User: The target is a bacterial dihydrofolate reductase: MEINLIVAVDEKNGIGKDNKLPWHLPADLLHFKKLTTGFPIIMGRKTFDSIGRVLPNRRNIVISRQSNLEIPGAEVTDSLQGALDLCKDEKDVFIIGGAQIFGQALPLADSIYLTVIKHDFDADTFFPPIDKQNWKESTVCIEKPDEKNIYSYSFIKYIKA

The starting minibinder is: DKEEVEELLKELFIRYWALLDLYEEKKKKYGEKGPPTQAVYDMEVQVAKEYRAAMAELKELSQ

The two are predicted to dock like this:
Amino acid sequence: MEINLIVAVDEKNGIGKDNKLPWHLPADLLHFKKLTTGFPIIMGRKTFDSIGRVLPNRRNIVISRQSNLEIPGAEVTDSLQGALDLCKDEKDVFIIGGAQIFGQALPLADSIYLTVIKHDFDADTFFPPIDKQNWKESTVCIEKPDEKNIYSYSFIKYIKA
Amino acid sequence: DKEEVEELLKELFIRYWALLDLYEEKKKKYGEKGPPTQAVYDMEVQVAKEYRAAMAELKELSQ
């Protein structure tokens, strides 16, 4: 089973502000959708609440310490290990946030799908530093703004060195 | 109010998610330059504009 982190960051490694994405980048949404369709997505409760619904065509797994939490159409567990155990028969799983879950998952991850947005969004929540001694850039795609995507951005895949 | 803008953002996300699928469907059938494909692209551009406007409103309400 491949454990993948998928995340978009601003130019200061920020991932959120006030429990929300501080940007709208449709190209990143398409990238996320293409990569995760057909595979489990694992997230914390705050990330689920920010999305506001179960995303179609994939297993949604929500980590919450609330013992009686039920989310129709999603699986709920109380730990990252519990979420990974639910995925034992899967080829790939995607960790989609938030910061606490990314921090727990980073030591376990095989790959990181990183989008870097060339703008400072004054974030209050950050992705853990990626140590380039432990991570190797596999692919890099640099993109310019267009009518839908008003920022410059890059898609970067890291694999364990 | 702030809660209303937050719900609008969620609705716009759903709409945009569906337009991504519709765009790929039209592109496969009519090509990138086909009029049905361009019509969906124009809808994507409009939803992106509405989303950014709602985000700006939410930022003002949070100050």

Where do they meet?

Model: Binder helix 1 lies against a largely hydrophobic patch around target Leu29, Phe32 and Leu55. Helix 2 meets the target loops carrying Pro22 to His24 and Glu147 to Ile150. All structures and outcomes here are computed predictions, untested by experiment.

User: In the first trial, is the interaction likely to be reinforced by changing binder Lys10 to Glu, Tyr41 to Lys and Val45 to Gln?

Model: No, likely undermined, so the start remains the baseline, our best design so far. Originally, Lys10 touches target Gly52, while Tyr41 and Val45 engage target Glu147 and Lys148. The variant cannot be placed reliably, and no single substitution can be blamed.

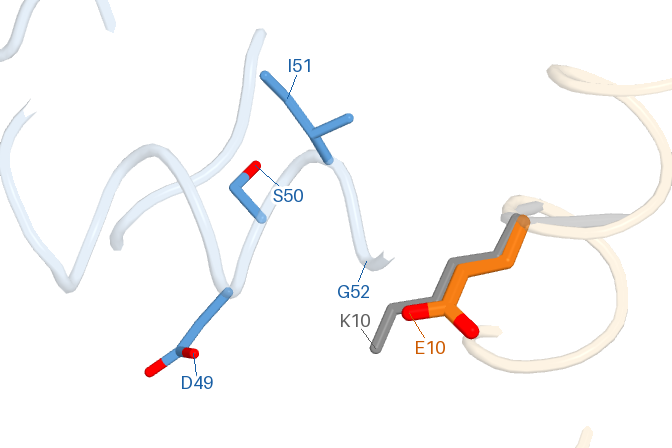
Lys10 to Glu is overlaid on the earlier pose near target Asp49 to Gly52, with the old side chain gray, the new orange and target residues blue. These views use one predicted model apiece and draw its polar contacts as dashes; the text goes by what most predictions agree on, which may be fewer bonds.

User: If the Ile14 to Phe variant were made, would it lose grip?

Model: No, its predicted grip tightens greatly, and it becomes the baseline. On helix 1, Ile14 contacts only target Arg53, whereas Phe also reaches target Ile51 and Leu55. The larger nonpolar ring probably covers this hydrophobic surface better. Binder Tyr16 also gains a hydrogen bond to target Lys148.

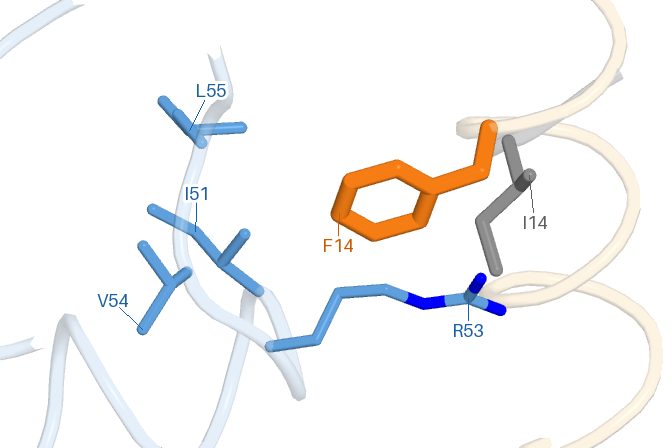
Ile14 to Phe is shown with target Ile51, Arg53 and Leu55.

User: Should Arg52 to Glu bind worse than the baseline?

Model: Yes, it is predicted to bind far worse. On helix 2, Arg52 touches target His24 and Ile150 and hydrogen-bonds to the target's Lys148 backbone. Glu keeps only the Ile150 contact. It cannot donate that bond, and nearby target Glu147 may repel it.

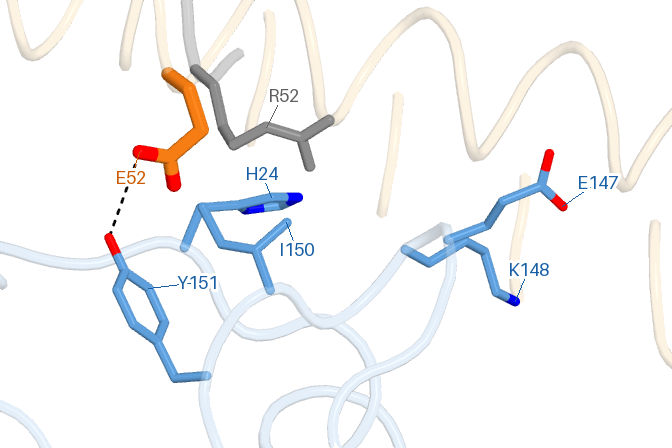
Arg52 to Glu is shown with target His24, Glu147, Lys148 and Ile150.

User: Is Glu60 to Arg harmful or helpful?

Model: Neither; it is modelled as roughly neutral and is not kept. Near the end of helix 2, neither side chain has lasting contact with the target.

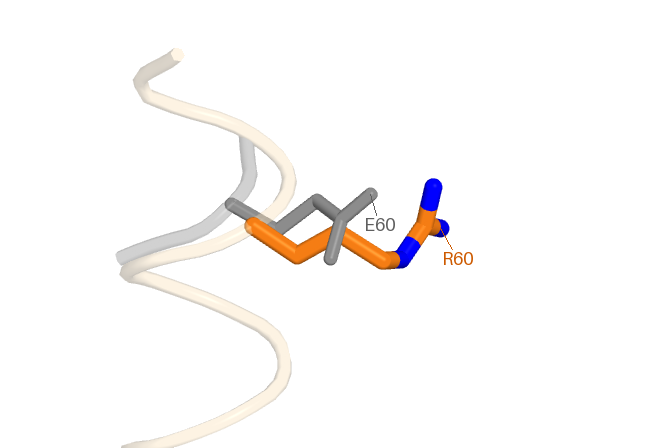
Glu60 to Arg is shown with no target residue nearby.

User: Is Leu20 to Met likely to reinforce the interaction?

Model: Yes, it is likely reinforced, and Met20 joins the baseline. Both side chains reach from helix 1 to target Leu29, Leu30 and Lys33, so the contacts alone do not explain the gain. Flexible, unbranched Met may fit that helical surface more closely.

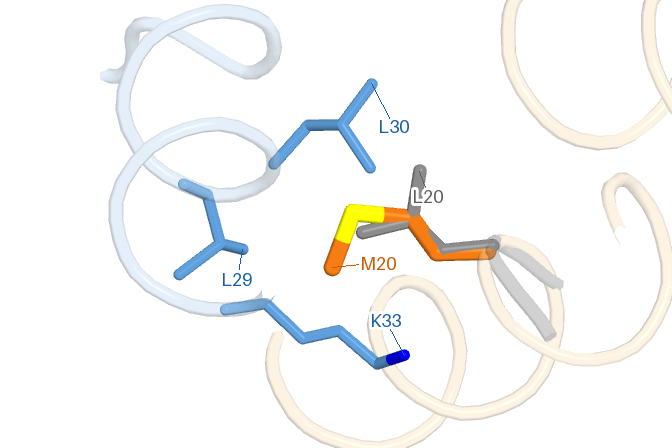
Leu20 to Met is shown with target Leu29, Leu30 and Lys33.

User: Would Arg52 to Phe loosen the binder's grip?

Model: Yes, its modelled grip loosens sharply. Phe still touches target Ile150 but loses target His24 and the bond to the Lys148 backbone. As with Glu, the missing hydrogen bond is a plausible cause, and bulk seems no replacement.

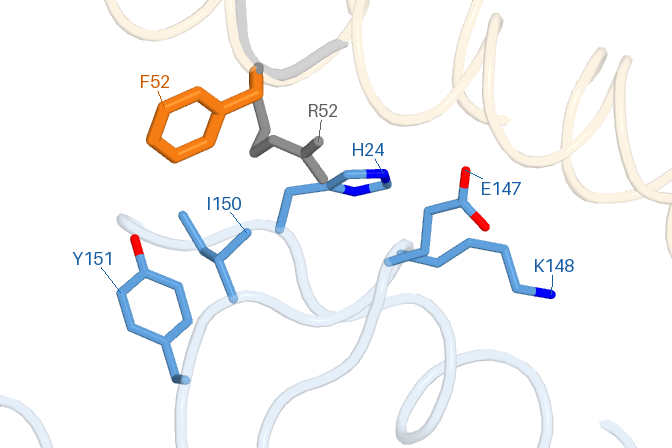
Arg52 to Phe is shown with target His24, Lys148 and Ile150.

User: Should a variant combining Phe14 to Trp, Tyr51 to Gln and Met55 to Ile bind worse?

Model: Yes, it is expected to bind worse than the baseline. Trp14 adds contact with target Pro56 and a hydrogen bond to the target's Ile51 backbone, and Gln51 bonds to target His24. However, Ile55 loses target Pro22, and binder Lys10, Tyr16 and Arg52 also shed contacts. The substitutions' individual effects cannot be separated.

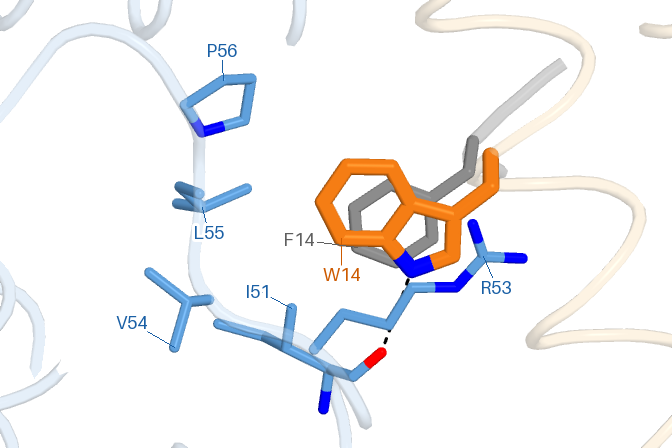
Phe14 to Trp is shown with target Ile51, Arg53, Leu55 and Pro56.

User: Does Glu24 to Arg harm or help the complex?

Model: It is predicted to be very harmful. Binder Glu24, on helix 1, only grazes target Lys34, yet the Arg variant has no dependable placement. Putting a positive charge in place of a negative one near that lysine may turn attraction into repulsion.

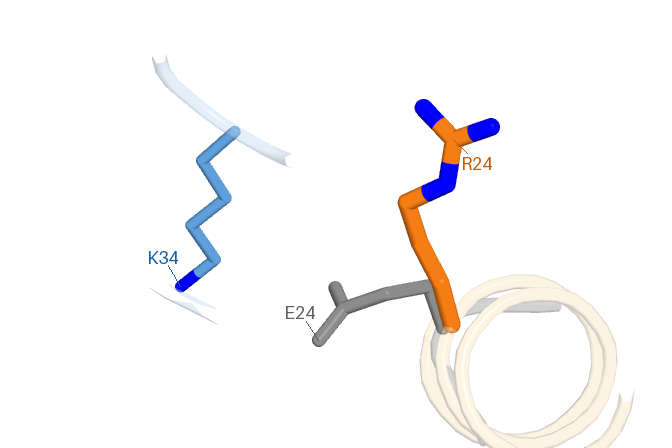
Glu24 to Arg is shown with target Lys34.

User: Is the interaction likely to be reinforced by Asp42 to Lys?

Model: No, likely left as is, and the baseline stands. Neither residue steadily engages the target from this helix 2 position, which may be why the charge reversal is tolerated.

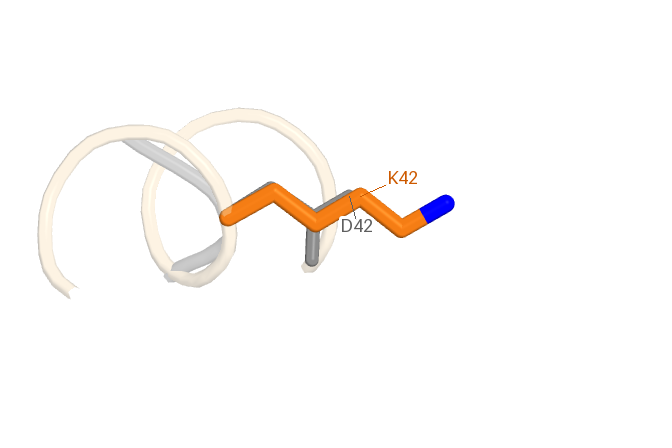
Asp42 to Lys is shown with no target residue nearby.

User: With Phe14 to Tyr, Ala48 to Glu and Tyr51 to Phe, would the binder lose grip?

Model: Yes, its predicted grip is far looser. Tyr14 keeps target Arg53 but loses target Ile51 and Leu55, perhaps because its hydroxyl suits that surface poorly. Glu48 gains a hydrogen bond to target His24, which Phe51 still touches, while binder Arg52 loses its backbone bond. Any of these substitutions could contribute.

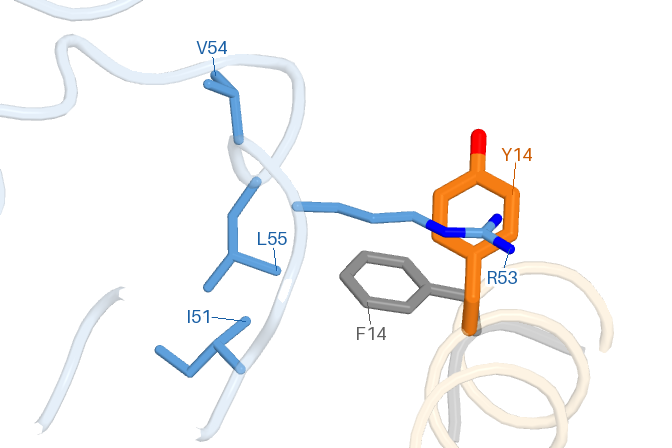
Phe14 to Tyr is shown with target Ile51, Arg53 and Leu55.

User: Should we expect worse binding from Glu6 to Ala, Ala48 to Leu and Tyr51 to His?

Model: Yes, computed binding is worse. Ala6 gives up the salt bridge to target Lys20. Leu48 rests against target His24, Pro26 and Lys148, which Ala only brushes, and His51 keeps the His24 contact. The lost charge pair or crowding by Leu48 might be responsible.

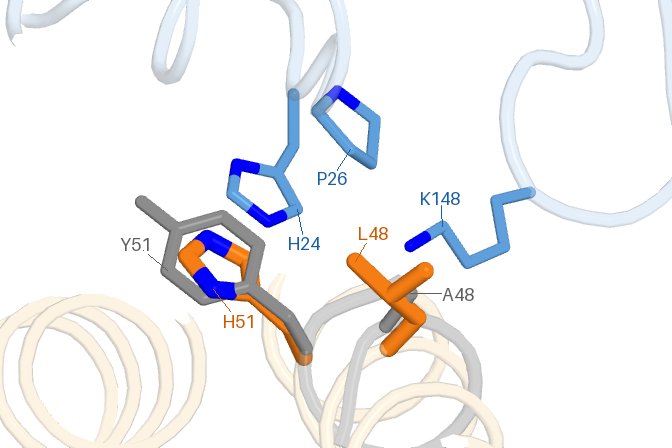
Ala48 to Leu and Tyr51 to His are shown with target His24, Pro26 and Lys148.

User: Is Arg52 to Asn harmful or helpful?

Model: Harmful, the predictions say. Asn only skims target His24 and Ile150 and lacks Arg's bond to the target's Lys148 backbone. It can donate hydrogen bonds but is probably too short to make this one.

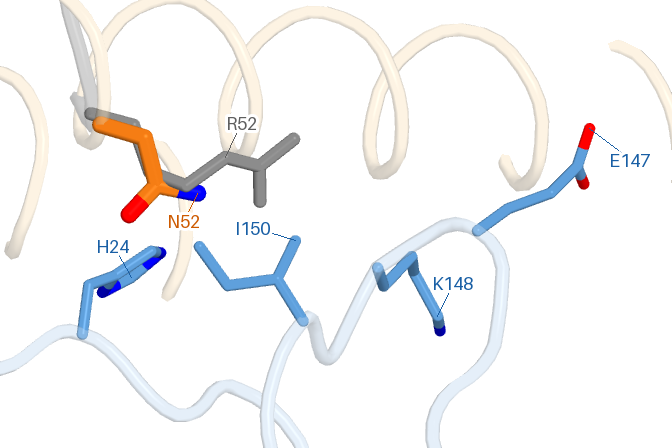
Arg52 to Asn is shown with target His24, Lys148 and Ile150.

User: Are Tyr51 to His, Met55 to Leu and Glu60 to Arg together likely to reinforce the interaction?

Model: Yes, it is likely reinforced, and all three enter the baseline. Like their predecessors, binder His51 touches target His24, and binder Leu55 lies against target Pro22, Trp23 and His24, so the contacts offer no clear explanation. Arg60 stays off the interface and is neutral alone, which suggests a better fit at position 51, 55 or both.

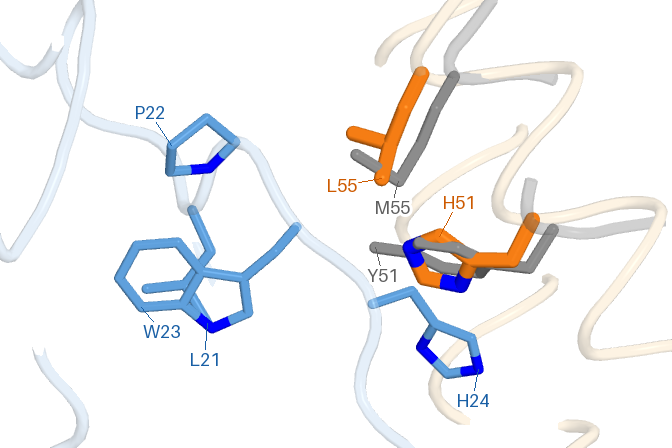
Met55 to Leu and Tyr51 to His are shown with target Pro22, Trp23 and His24.

User: If the Ala48 to Ser variant were made, would its grip slip?

Model: No, its modelled grip stays about the same, and Ala is retained. Ser turns a glancing contact between this helix 2 position and target His24 into a hydrogen bond, which may only repay the cost of taking those groups out of water.

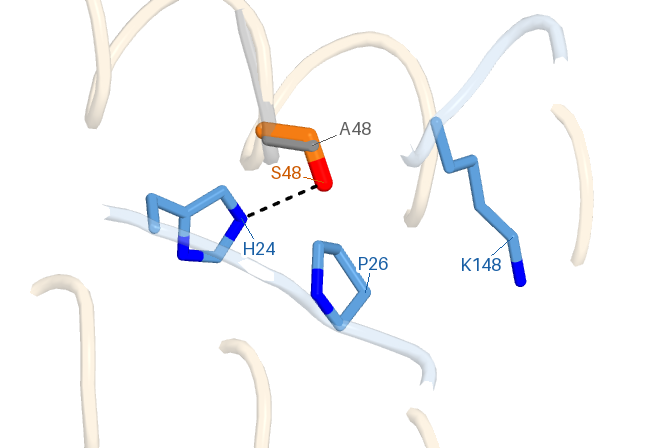
Ala48 to Ser is shown with target His24, Pro26 and Lys148.

User: Should Trp17 to Glu bind worse than the baseline?

Model: Yes, far worse by prediction. From helix 1, Trp17 spreads over target Leu29, Phe32, Lys33, Leu55, Pro56 and Arg58, whereas the Glu variant's position is uncertain. A small, charged side chain probably cannot cover this largely nonpolar patch.

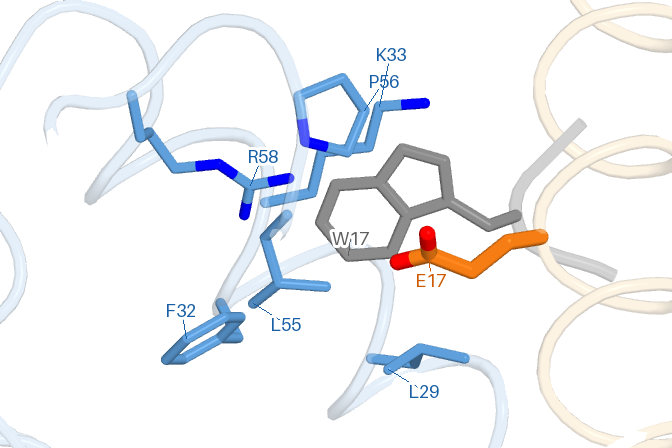
Trp17 to Glu is shown with target Leu29, Phe32, Leu55 and Pro56.

User: Is Tyr41 to Leu harmful or helpful to the complex?

Model: It is expected to be harmful. Tyr41, on helix 2, hydrogen-bonds to target Glu147 and leans on target Lys148. Leu loses the bond and scarcely reaches the lysine, suggesting that tyrosine's length and hydroxyl suit this charged loop.

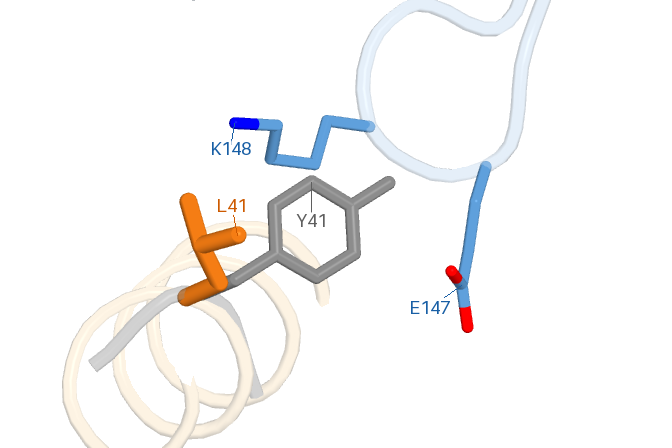
Tyr41 to Leu is shown with target Glu147 and Lys148.

User: Is the interaction likely to be reinforced by Lys10 to Trp, Met20 to Val and Asp21 to Gln?

Model: No, likely undermined severely. In the baseline, Lys10 hydrogen-bonds to the target's Asp49 backbone, Met20 covers target Leu29, Leu30 and Lys33, and Asp21 forms a salt bridge with that lysine. No trustworthy arrangement emerges for the variant. Gln lacks the charge and Val the reach, but blame cannot be apportioned among the three.

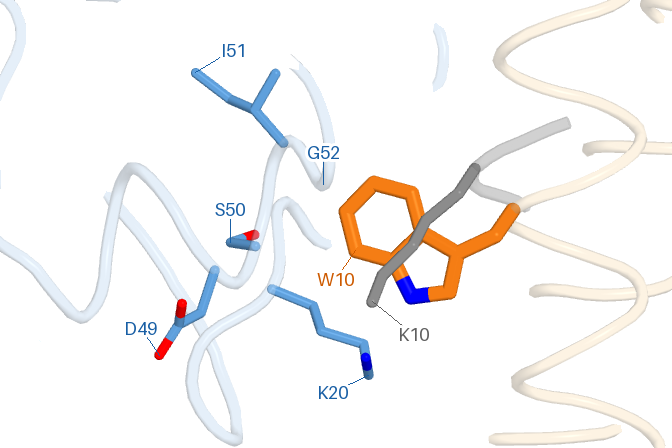
Lys10 to Trp is shown with target Lys20, Asp49 and Gly52.

User: Which design is best overall?

Model: The one carrying Ile14 to Phe, Leu20 to Met, Tyr51 to His, Met55 to Leu and Glu60 to Arg, which is predicted to bind far better than the start, with a confidently modelled interface: DKEEVEELLKELFFRYWALMDLYEEKKKKYGEKGPPTQAVYDMEVQVAKEHRAALAELKRLSQ

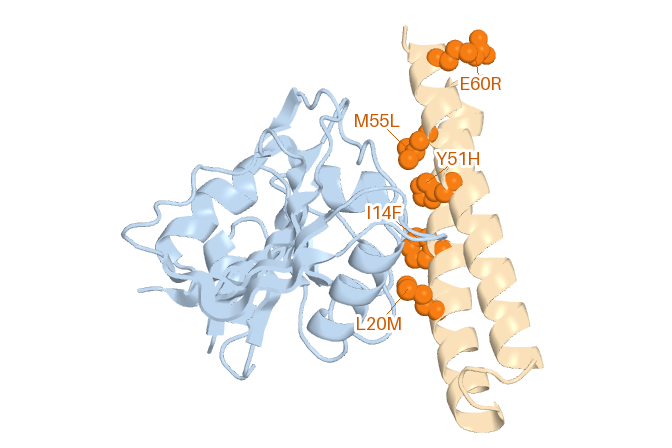
The final complex shows the target in pale blue and the binder in pale orange, with side chains that differ from the start as orange spheres.

User: What does this target want from a binder?

Model: On helix 1, the predictions favor large hydrophobic side chains, Phe14, Trp17 and Met20, across the patch around target Leu29, Phe32, Ile51 and Leu55. Acidic residues flank them: Glu6, Asp21 and Glu24 face target Lys20, Lys33 and Lys34, though only Glu24 is tested alone.

On helix 2, they favor long hydrogen-bond donors, Tyr41 for target Glu147 and Arg52 for the target's Lys148 backbone. Binder His51 and Leu55 are favored together against the target loop from Pro22 to His24.

They argue against an acid at binder position 17, a positive charge at 24, and replacing Tyr41 or Arg52. Charge reversals at binder positions 42 and 60 matter little, and an extra hydrogen bond does not by itself improve predicted binding.